# An antibody Fv against a disulfide oxidoreductase

Target, disulfide oxidoreductase: MELTVYGAEAVCASCVQAPPSKATAEWLEAALLRKFGKSVTVRYVDVNKPATDEDRYYCGKILEDAYFYPLVVAGNEVLGEGFISLKPVVQYYTRQGLIPLEQKTDTP

Starting Fv: VH: QVQLQQSGPRLVRPSQTLSLTCAISGDSVDTVLIPWSWIRQSPSRGLEWLGRTIKLLRVKNDYAVSVKSRITVNPDTSRNQFTLQLNSVTPEDTALYYCARAAEGDYPYAQSLAYWGQGTLVTVSS VL: QSALTQPASVSGSPGQSITISCTGTSSDVGGLGFVSWYQQHPDKAPKVLLYEASKRPSGVSSRFSGSKSGNTASLTISGLQAEDQADYHCSSYAGGPFAVFGGGTKLTVL

Co-folded model of the target and the binder:
Amino acid sequence: MELTVYGAEAVCASCVQAPPSKATAEWLEAALLRKFGKSVTVRYVDVNKPATDEDRYYCGKILEDAYFYPLVVAGNEVLGEGFISLKPVVQYYTRQGLIPLEQKTDTP
Amino acid sequence: QVQLQQSGPRLVRPSQTLSLTCAISGDSVDTVLIPWSWIRQSPSRGLEWLGRTIKLLRVKNDYAVSVKSRITVNPDTSRNQFTLQLNSVTPEDTALYYCARAAEGDYPYAQSLAYWGQGTLVTVSS
Amino acid sequence: QSALTQPASVSGSPGQSITISCTGTSSDVGGLGFVSWYQQHPDKAPKVLLYEASKRPSGVSSRFSGSKSGNTASLTISGLQAEDQADYHCSSYAGGPFAVFGGGTKLTVL
């Protein structure tokens, strides 16, 4: 299963307080590996370097301000944009049949 | 139950390196996505976040700009602890030092410092 | 870089409500909304009261509530009790992994 993060590292100082796009991809990869124990591949795509037709579609949407980056996509479904939450991503992979392997640490 | 126990010298001379240790029980320093942090407190500056270590696929360290050139935070998996090293100290580094563990959240940077060490008062003086 | 602004002190009588403010900028408090509040009694480590501006950890009294509007977060303590006398600190994550604290507020219960 592959999850794609589309992003750019240049940000408007007044526009974005979200984590850097690559850092978001690395965090998602670690979180999904811990949560499901299976290799969910996380692919990072620079918005200026699309490789596939799907990449060109989503990168184009970001460049025309239809979506904010980082943009998280799996199975041609947008799972988050801008400030990424883990919950929609976990819900998506649970719907795809992956079973969570361990419980999260208790919140304070 | 997660507990954090601090140790290290309480008096350090100017220009030397301040070194503190935070021993962890009830959790692992190698737990993925959990930030392990150092904070200090002084009457003049209040609470001041210094930096953290976090395990993703690799260890990542992040440091406050004010100390970035002088600080190192290292996890030690074999002893289940993490350390603070602050180089070239001056009297302005005199403070009560805390280690802390953040709670795991659903966001990369949504963190609260849920568990705190007991604090170590470090005096920098000749 | 800059500390968040909190009043140096506030006071109230038992049973009253009080509010402590924490003001930052669009780069921190006004941004992601990851404001936390800590209670600190003398000679003790801080204890988390609220996270994500308004969420209470398990075991924290519902007398503690929080809100955020624009660049200002607020902690409200209702039904003030003598044991609430302590220092209160806000924090916000600001720009990536970095965090900043407020200067702290001393609450006196009269």

The site spans a target helix carrying Trp27, Ala30 and Arg34, the stretch from Phe83 to Lys87, a loop around Pro19, and the end of the target sequence at Pro108. Heavy CDR-H1 and CDR-H2 face the helix, CDR-H3 reaches across the site, and the light chain meets target Phe83 and Pro108.

Binder residues are labelled heavy or light, and numbering runs sequentially along each chain. All structures and binding effects are computed estimates that await experimental testing. Each mutant is made from and compared with the incumbent, the best design so far.

## CDR-H3 across the site

Predicted affinity (heavy p.Pro108Phe): an improvement over the starting design. Proline touches target Pro19 and Trp27, whereas phenylalanine lies against Ala23 and Trp27. The larger ring probably covers this nonpolar helix face better. The mutant becomes the incumbent.

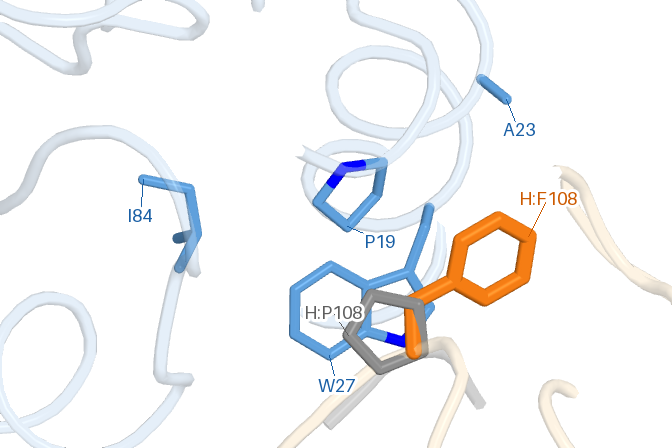
Heavy p.Pro108Phe, with the old side chain in gray, the new in orange, and target Pro19, Ala23, Trp27 and Ile84 in blue. Each close-up shows one of several predicted models, with close polar atoms joined by dashes; only those that persist from model to model count as bonds in the text.

With heavy p.Glu104His installed, the Fv is predicted to be an inferior binder. Glutamate forms a salt bridge with target Arg34, while the mostly neutral histidine rests against target Asp106 instead. Losing the charge pair likely explains the decline, and glutamate stays.

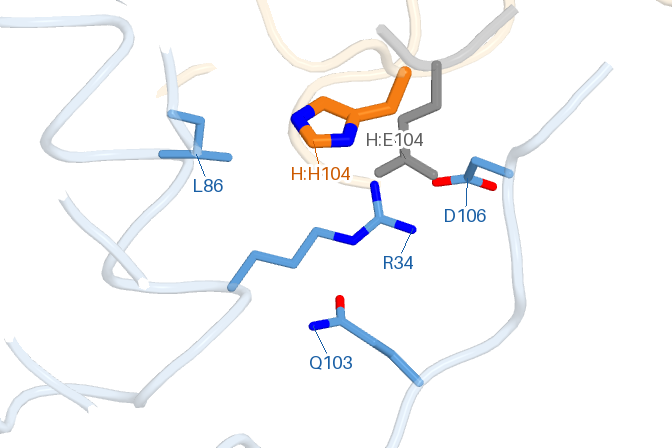
Heavy p.Glu104His with target Arg34, Leu86, Gln103 and Asp106.

Heavy p.Asp106Gly, applied to the incumbent, yields a far looser predicted binder. Aspartate makes a backbone-to-backbone hydrogen bond with target Leu86; the mutant cannot be placed reliably, so its contacts are unknown. Glycine could make the same bond in principle, but its flexibility may unsettle the loop. Aspartate stays.

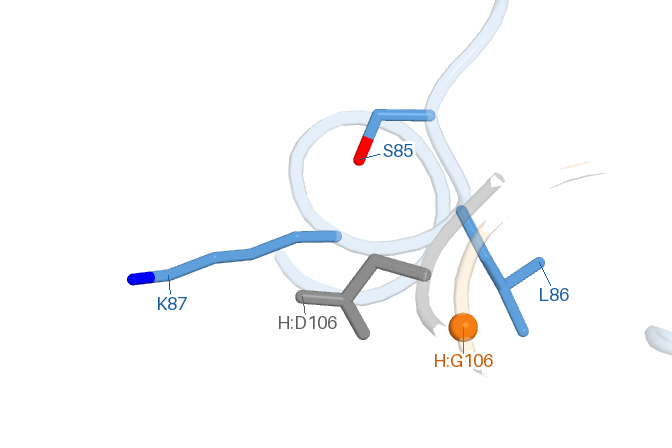
Heavy p.Asp106Gly with target Ser85, Leu86 and Lys87.

## CDR-H1 and CDR-L3 on either flank

For heavy p.Val32Thr, the computed effect on binding is favorable. Both residues make a backbone hydrogen bond to target Arg34, so the contacts do not explain the gain. Threonine, similar in shape but more polar, is carried forward.

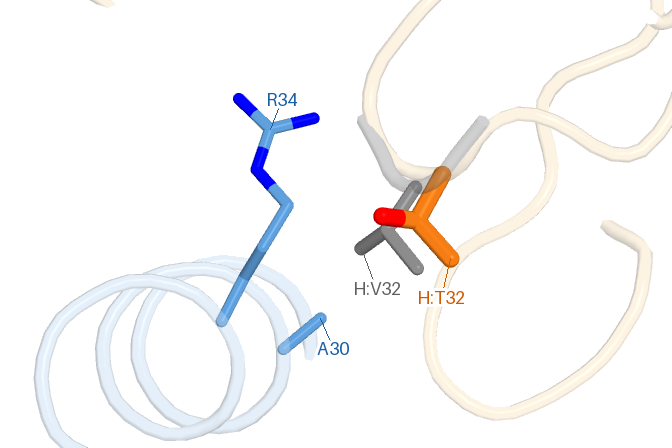
Heavy p.Val32Thr with target Ala30 and Arg34.

If we introduce light p.Tyr93Glu, we expect looser binding. Tyrosine leans on target Phe83 and hydrogen-bonds to the backbone of target Gln17, while glutamate holds no lasting contact. Heavy Phe108 picks up target Pro19, but heavy Tyr109 loses target Pro20. A carboxylate seems a poor substitute for a ring beside Phe83, and the incumbent stands.

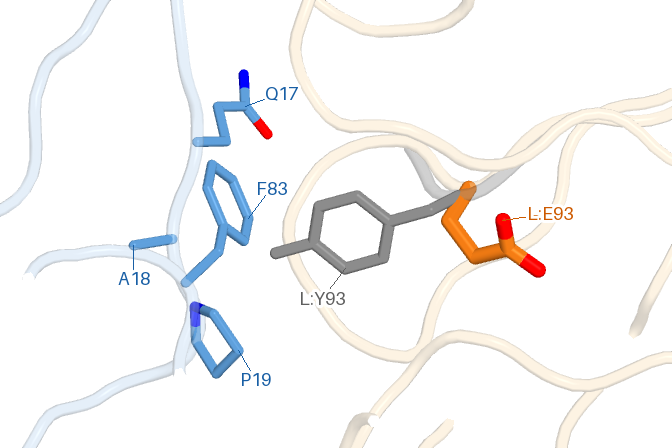
Light p.Tyr93Glu with target Gln17, Ala18, Pro19 and Phe83.

Compared with the incumbent, the binder carrying heavy p.Leu33Glu shows a large loss of predicted affinity. Leucine sits against target Ala30, Ala31 and Arg34. Glutamate touches Trp27 and Ala31 and forms a salt bridge with Arg34. Elsewhere, heavy Leu57 loses target Ala30 and heavy Ala114 gains target Pro108. The cost of burying a charge on this largely nonpolar patch probably outweighs the new bridge. Leucine stays.

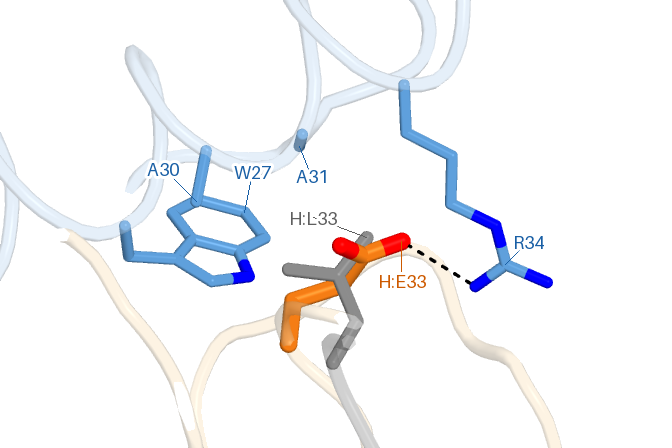
Heavy p.Leu33Glu with target Trp27, Ala30, Ala31 and Arg34.

Predicted affinity (heavy p.Leu33Trp): a steep decline from the incumbent. Tryptophan keeps target Ala30 and Ala31 and trades Arg34 for Trp27. Meanwhile heavy Leu56 parts from target Glu26 and Trp27, and heavy Leu57 from target Ala30. The bulky ring may displace its neighbors, suggesting that size matters here along with hydrophobicity. Leucine again stays.

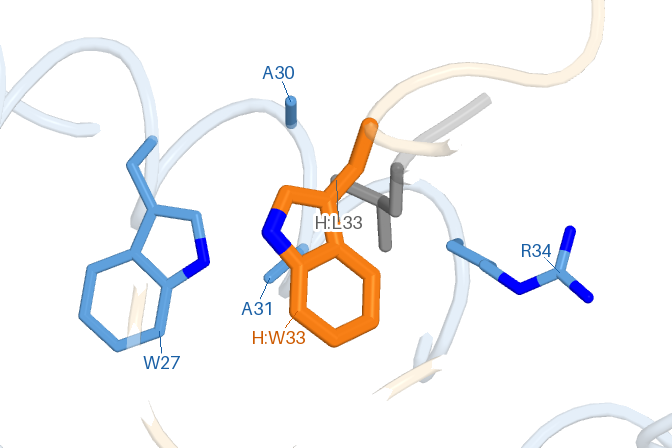
Heavy p.Leu33Trp with target Trp27, Ala30, Ala31 and Arg34.

## Around target Phe83

With heavy p.Tyr107Thr installed, the Fv is predicted to be a roughly equivalent binder. Tyrosine covers target Phe83, Ile84 and Ser85. Threonine misses Ile84, and heavy Tyr109 loses target Pro20. However, heavy Asp106 gains packing against target Leu86 and hydrogen bonds to Ser85 and the Lys87 backbone. These shifts may cancel, and the incumbent keeps tyrosine.

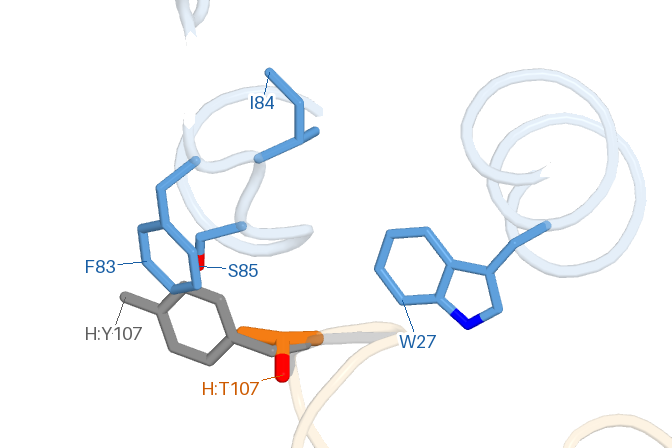
Heavy p.Tyr107Thr with target Trp27, Phe83, Ile84 and Ser85.

Heavy p.Ser112Glu and light p.Leu32Ile, applied together, yield about the same predicted affinity as the incumbent. Serine grazes target Pro108 and glutamate finds no steady partner, while isoleucine touches target Phe83 as leucine does. The salt bridge from heavy Arg58 to target Glu26 disappears, as do contacts of heavy Ala103 and light Tyr51 with target Pro108. The contacts leave the even outcome unexplained, and neither replacement is kept.

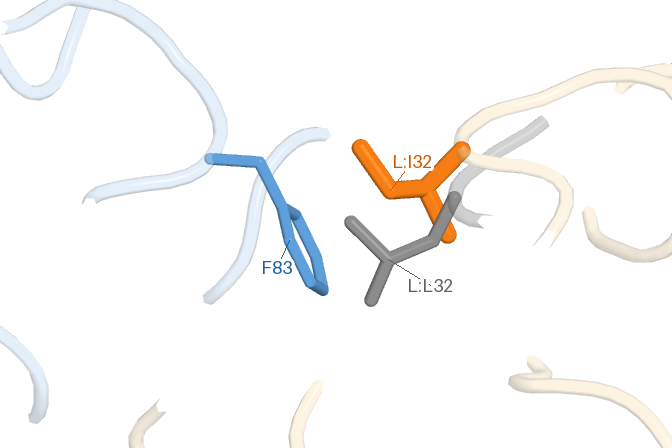
Light p.Leu32Ile with target Phe83.

## The helix face at target Trp27

For the reversion heavy p.Phe108Pro, the computed effect on binding is unfavorable. Proline retains target Trp27 but not Ala23. Heavy Leu57, Arg58 and Tyr109 also lose target Ala30, Glu26 and Pro20, respectively. This supports the idea that the aromatic ring helps seat the binder on the helix, and phenylalanine stays.

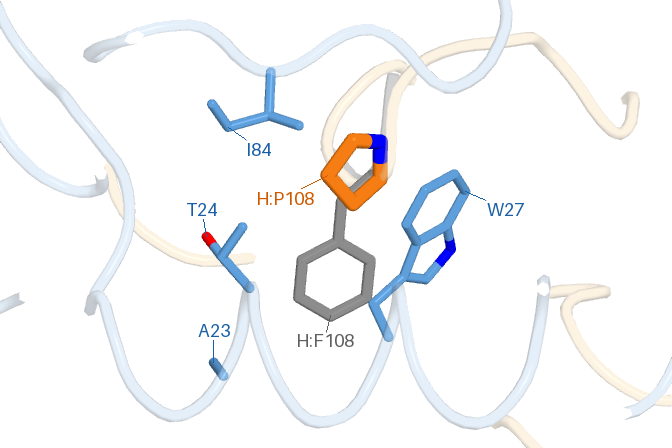
Heavy p.Phe108Pro with target Ala23, Thr24, Trp27 and Ile84.

If we introduce heavy p.Leu56Arg, we expect much looser binding. Leucine nestles against target Glu26, Trp27 and Ala30, whereas the mutant has no dependable modelled placement. Despite the nearby acid, a long, charged side chain probably fits this spot poorly. The incumbent stands.

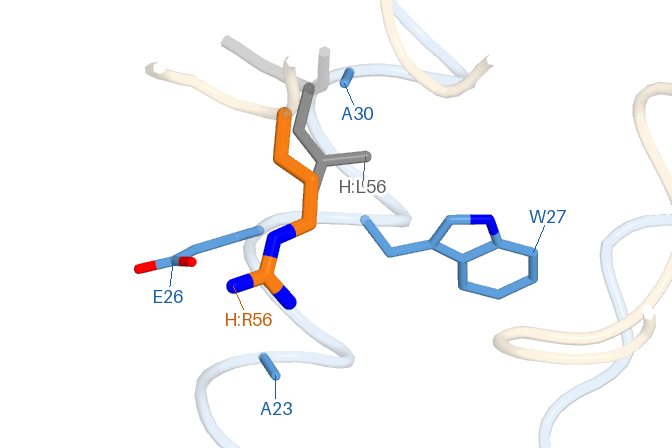
Heavy p.Leu56Arg with target Ala23, Glu26, Trp27 and Ala30.

## The target's tail and helix

Compared with the incumbent, the binder carrying heavy p.Arg101Lys and light p.Pro97Asp shows a gain in predicted affinity. Lysine preserves arginine's salt bridge with target Asp106, and neither residue at light 97 steadily touches the target. Heavy Tyr109 gains a hydrogen bond to target Thr24 and contact with Phe83, and heavy Ala114 reaches target Pro108. The benefit may be indirect and cannot be assigned to either replacement alone. Both are carried forward.

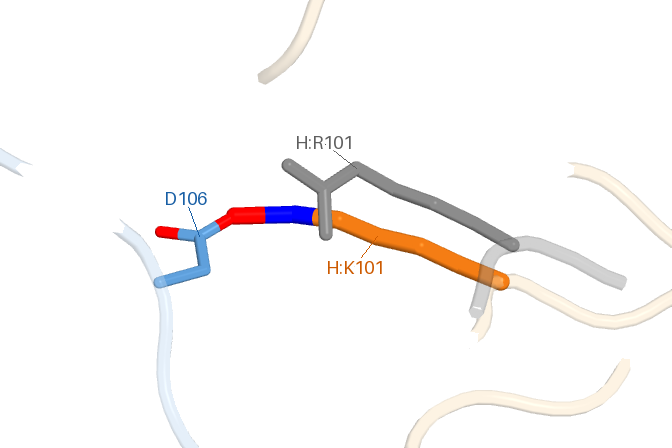
Heavy p.Arg101Lys with target Asp106.

Predicted affinity (heavy p.Leu33Phe with light p.Tyr51His): a steep decline from the incumbent. Phenylalanine adds target Trp27 to leucine's contacts, and histidine gives up tyrosine's faint touch on target Pro108. Heavy Thr32 loses its hydrogen bond to target Arg34, while heavy Leu56 and Phe108 lose target Glu26 and Ala23, respectively. Crowding at heavy 33 would match the tryptophan result, though the histidine may contribute. Neither is kept.

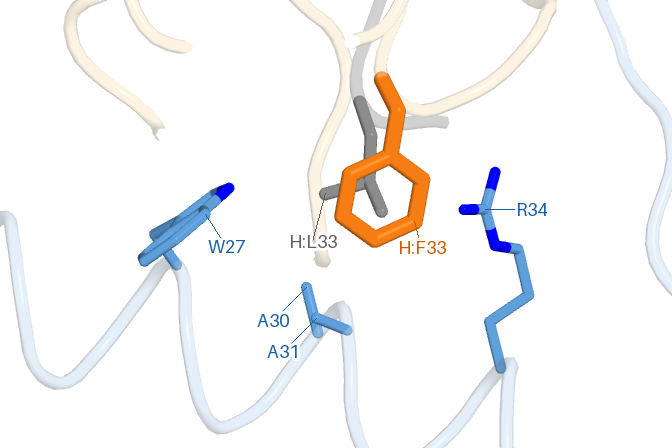
Heavy p.Leu33Phe with target Trp27, Ala30, Ala31 and Arg34.

## The light chain at target Phe83

With light p.Gly33Ala installed, the Fv is predicted to be a superior binder. Glycine has no steady contact, whereas alanine meets target Phe83 as light Leu32 releases it. Heavy Leu56 gains target Ala30, although heavy Arg58 loses its bridge to target Glu26 and light Lys55 approaches the like-charged target Lys87. The methyl group may fill a small gap or steady the loop. The mutant becomes the incumbent.

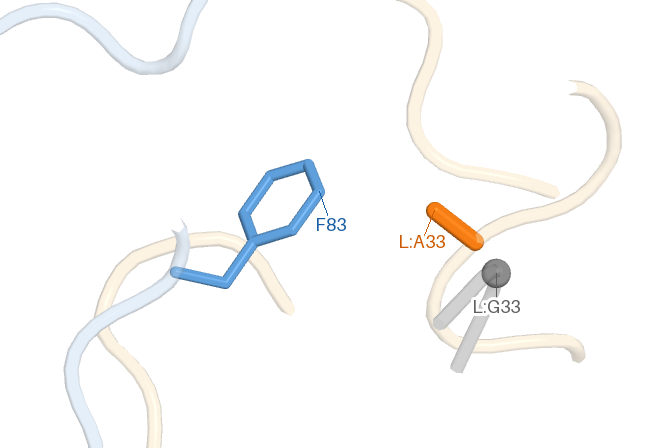
Light p.Gly33Ala with target Phe83.

Light p.Tyr93Asn, applied to this incumbent, yields a looser predicted binder. Asparagine only brushes target Phe83, where tyrosine packs against it. Heavy Tyr109 also loses target Pro20 and its hydrogen bonds to Thr24 and the Ile84 backbone. As with glutamate, removing the ring seems to disturb the neighboring CDR-H3, and tyrosine stays.

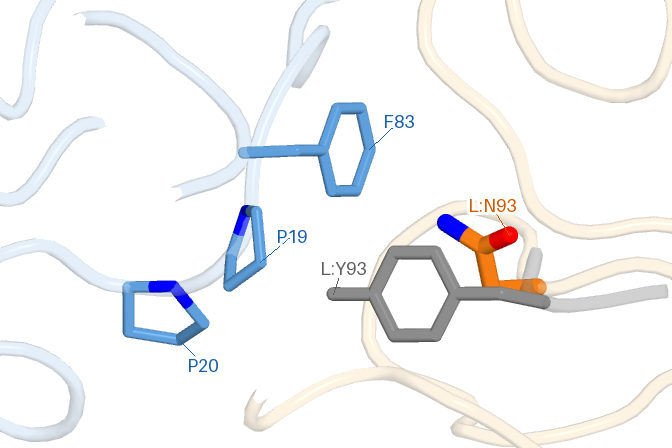
Light p.Tyr93Asn with target Pro19, Pro20 and Phe83.

## The whole interface

The best design of the series carries heavy p.Val32Thr, p.Arg101Lys and p.Pro108Phe with light p.Gly33Ala and p.Pro97Asp. Its interface is modelled with confidence, and its predicted binding is far better than that of the start.

Final Fv: VH: QVQLQQSGPRLVRPSQTLSLTCAISGDSVDTTLIPWSWIRQSPSRGLEWLGRTIKLLRVKNDYAVSVKSRITVNPDTSRNQFTLQLNSVTPEDTALYYCAKAAEGDYFYAQSLAYWGQGTLVTVSS VL: QSALTQPASVSGSPGQSITISCTGTSSDVGGLAFVSWYQQHPDKAPKVLLYEASKRPSGVSSRFSGSKSGNTASLTISGLQAEDQADYHCSSYAGGDFAVFGGGTKLTVL

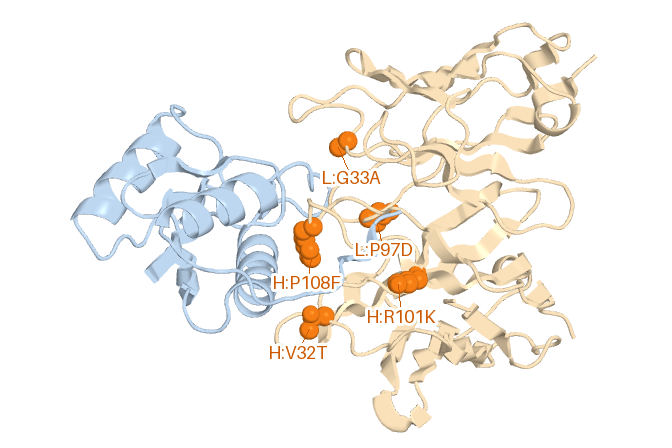
The final complex, with the target in pale blue, the binder in pale orange, and side chains that differ from the start as orange spheres.

On the target helix, the predictions favor well-fitted nonpolar side chains: leucine at heavy 33 and 56 and phenylalanine at heavy 108, with threonine alongside at heavy 32. Around target Phe83 they favor alanine at light 33 and tyrosine at light 93, with heavy Tyr109 linking this patch to the helix. The favored design pairs heavy Glu104 with target Arg34 and heavy Lys101 with target Asp106, though the lysine is tested only together with light Asp97. Heavy 107 tolerates the smaller threonine.

The predictions disfavor glycine at heavy 106, histidine at heavy 104, arginine at heavy 56, an acid or a bulky ring at heavy 33, and smaller polar residues at light 93.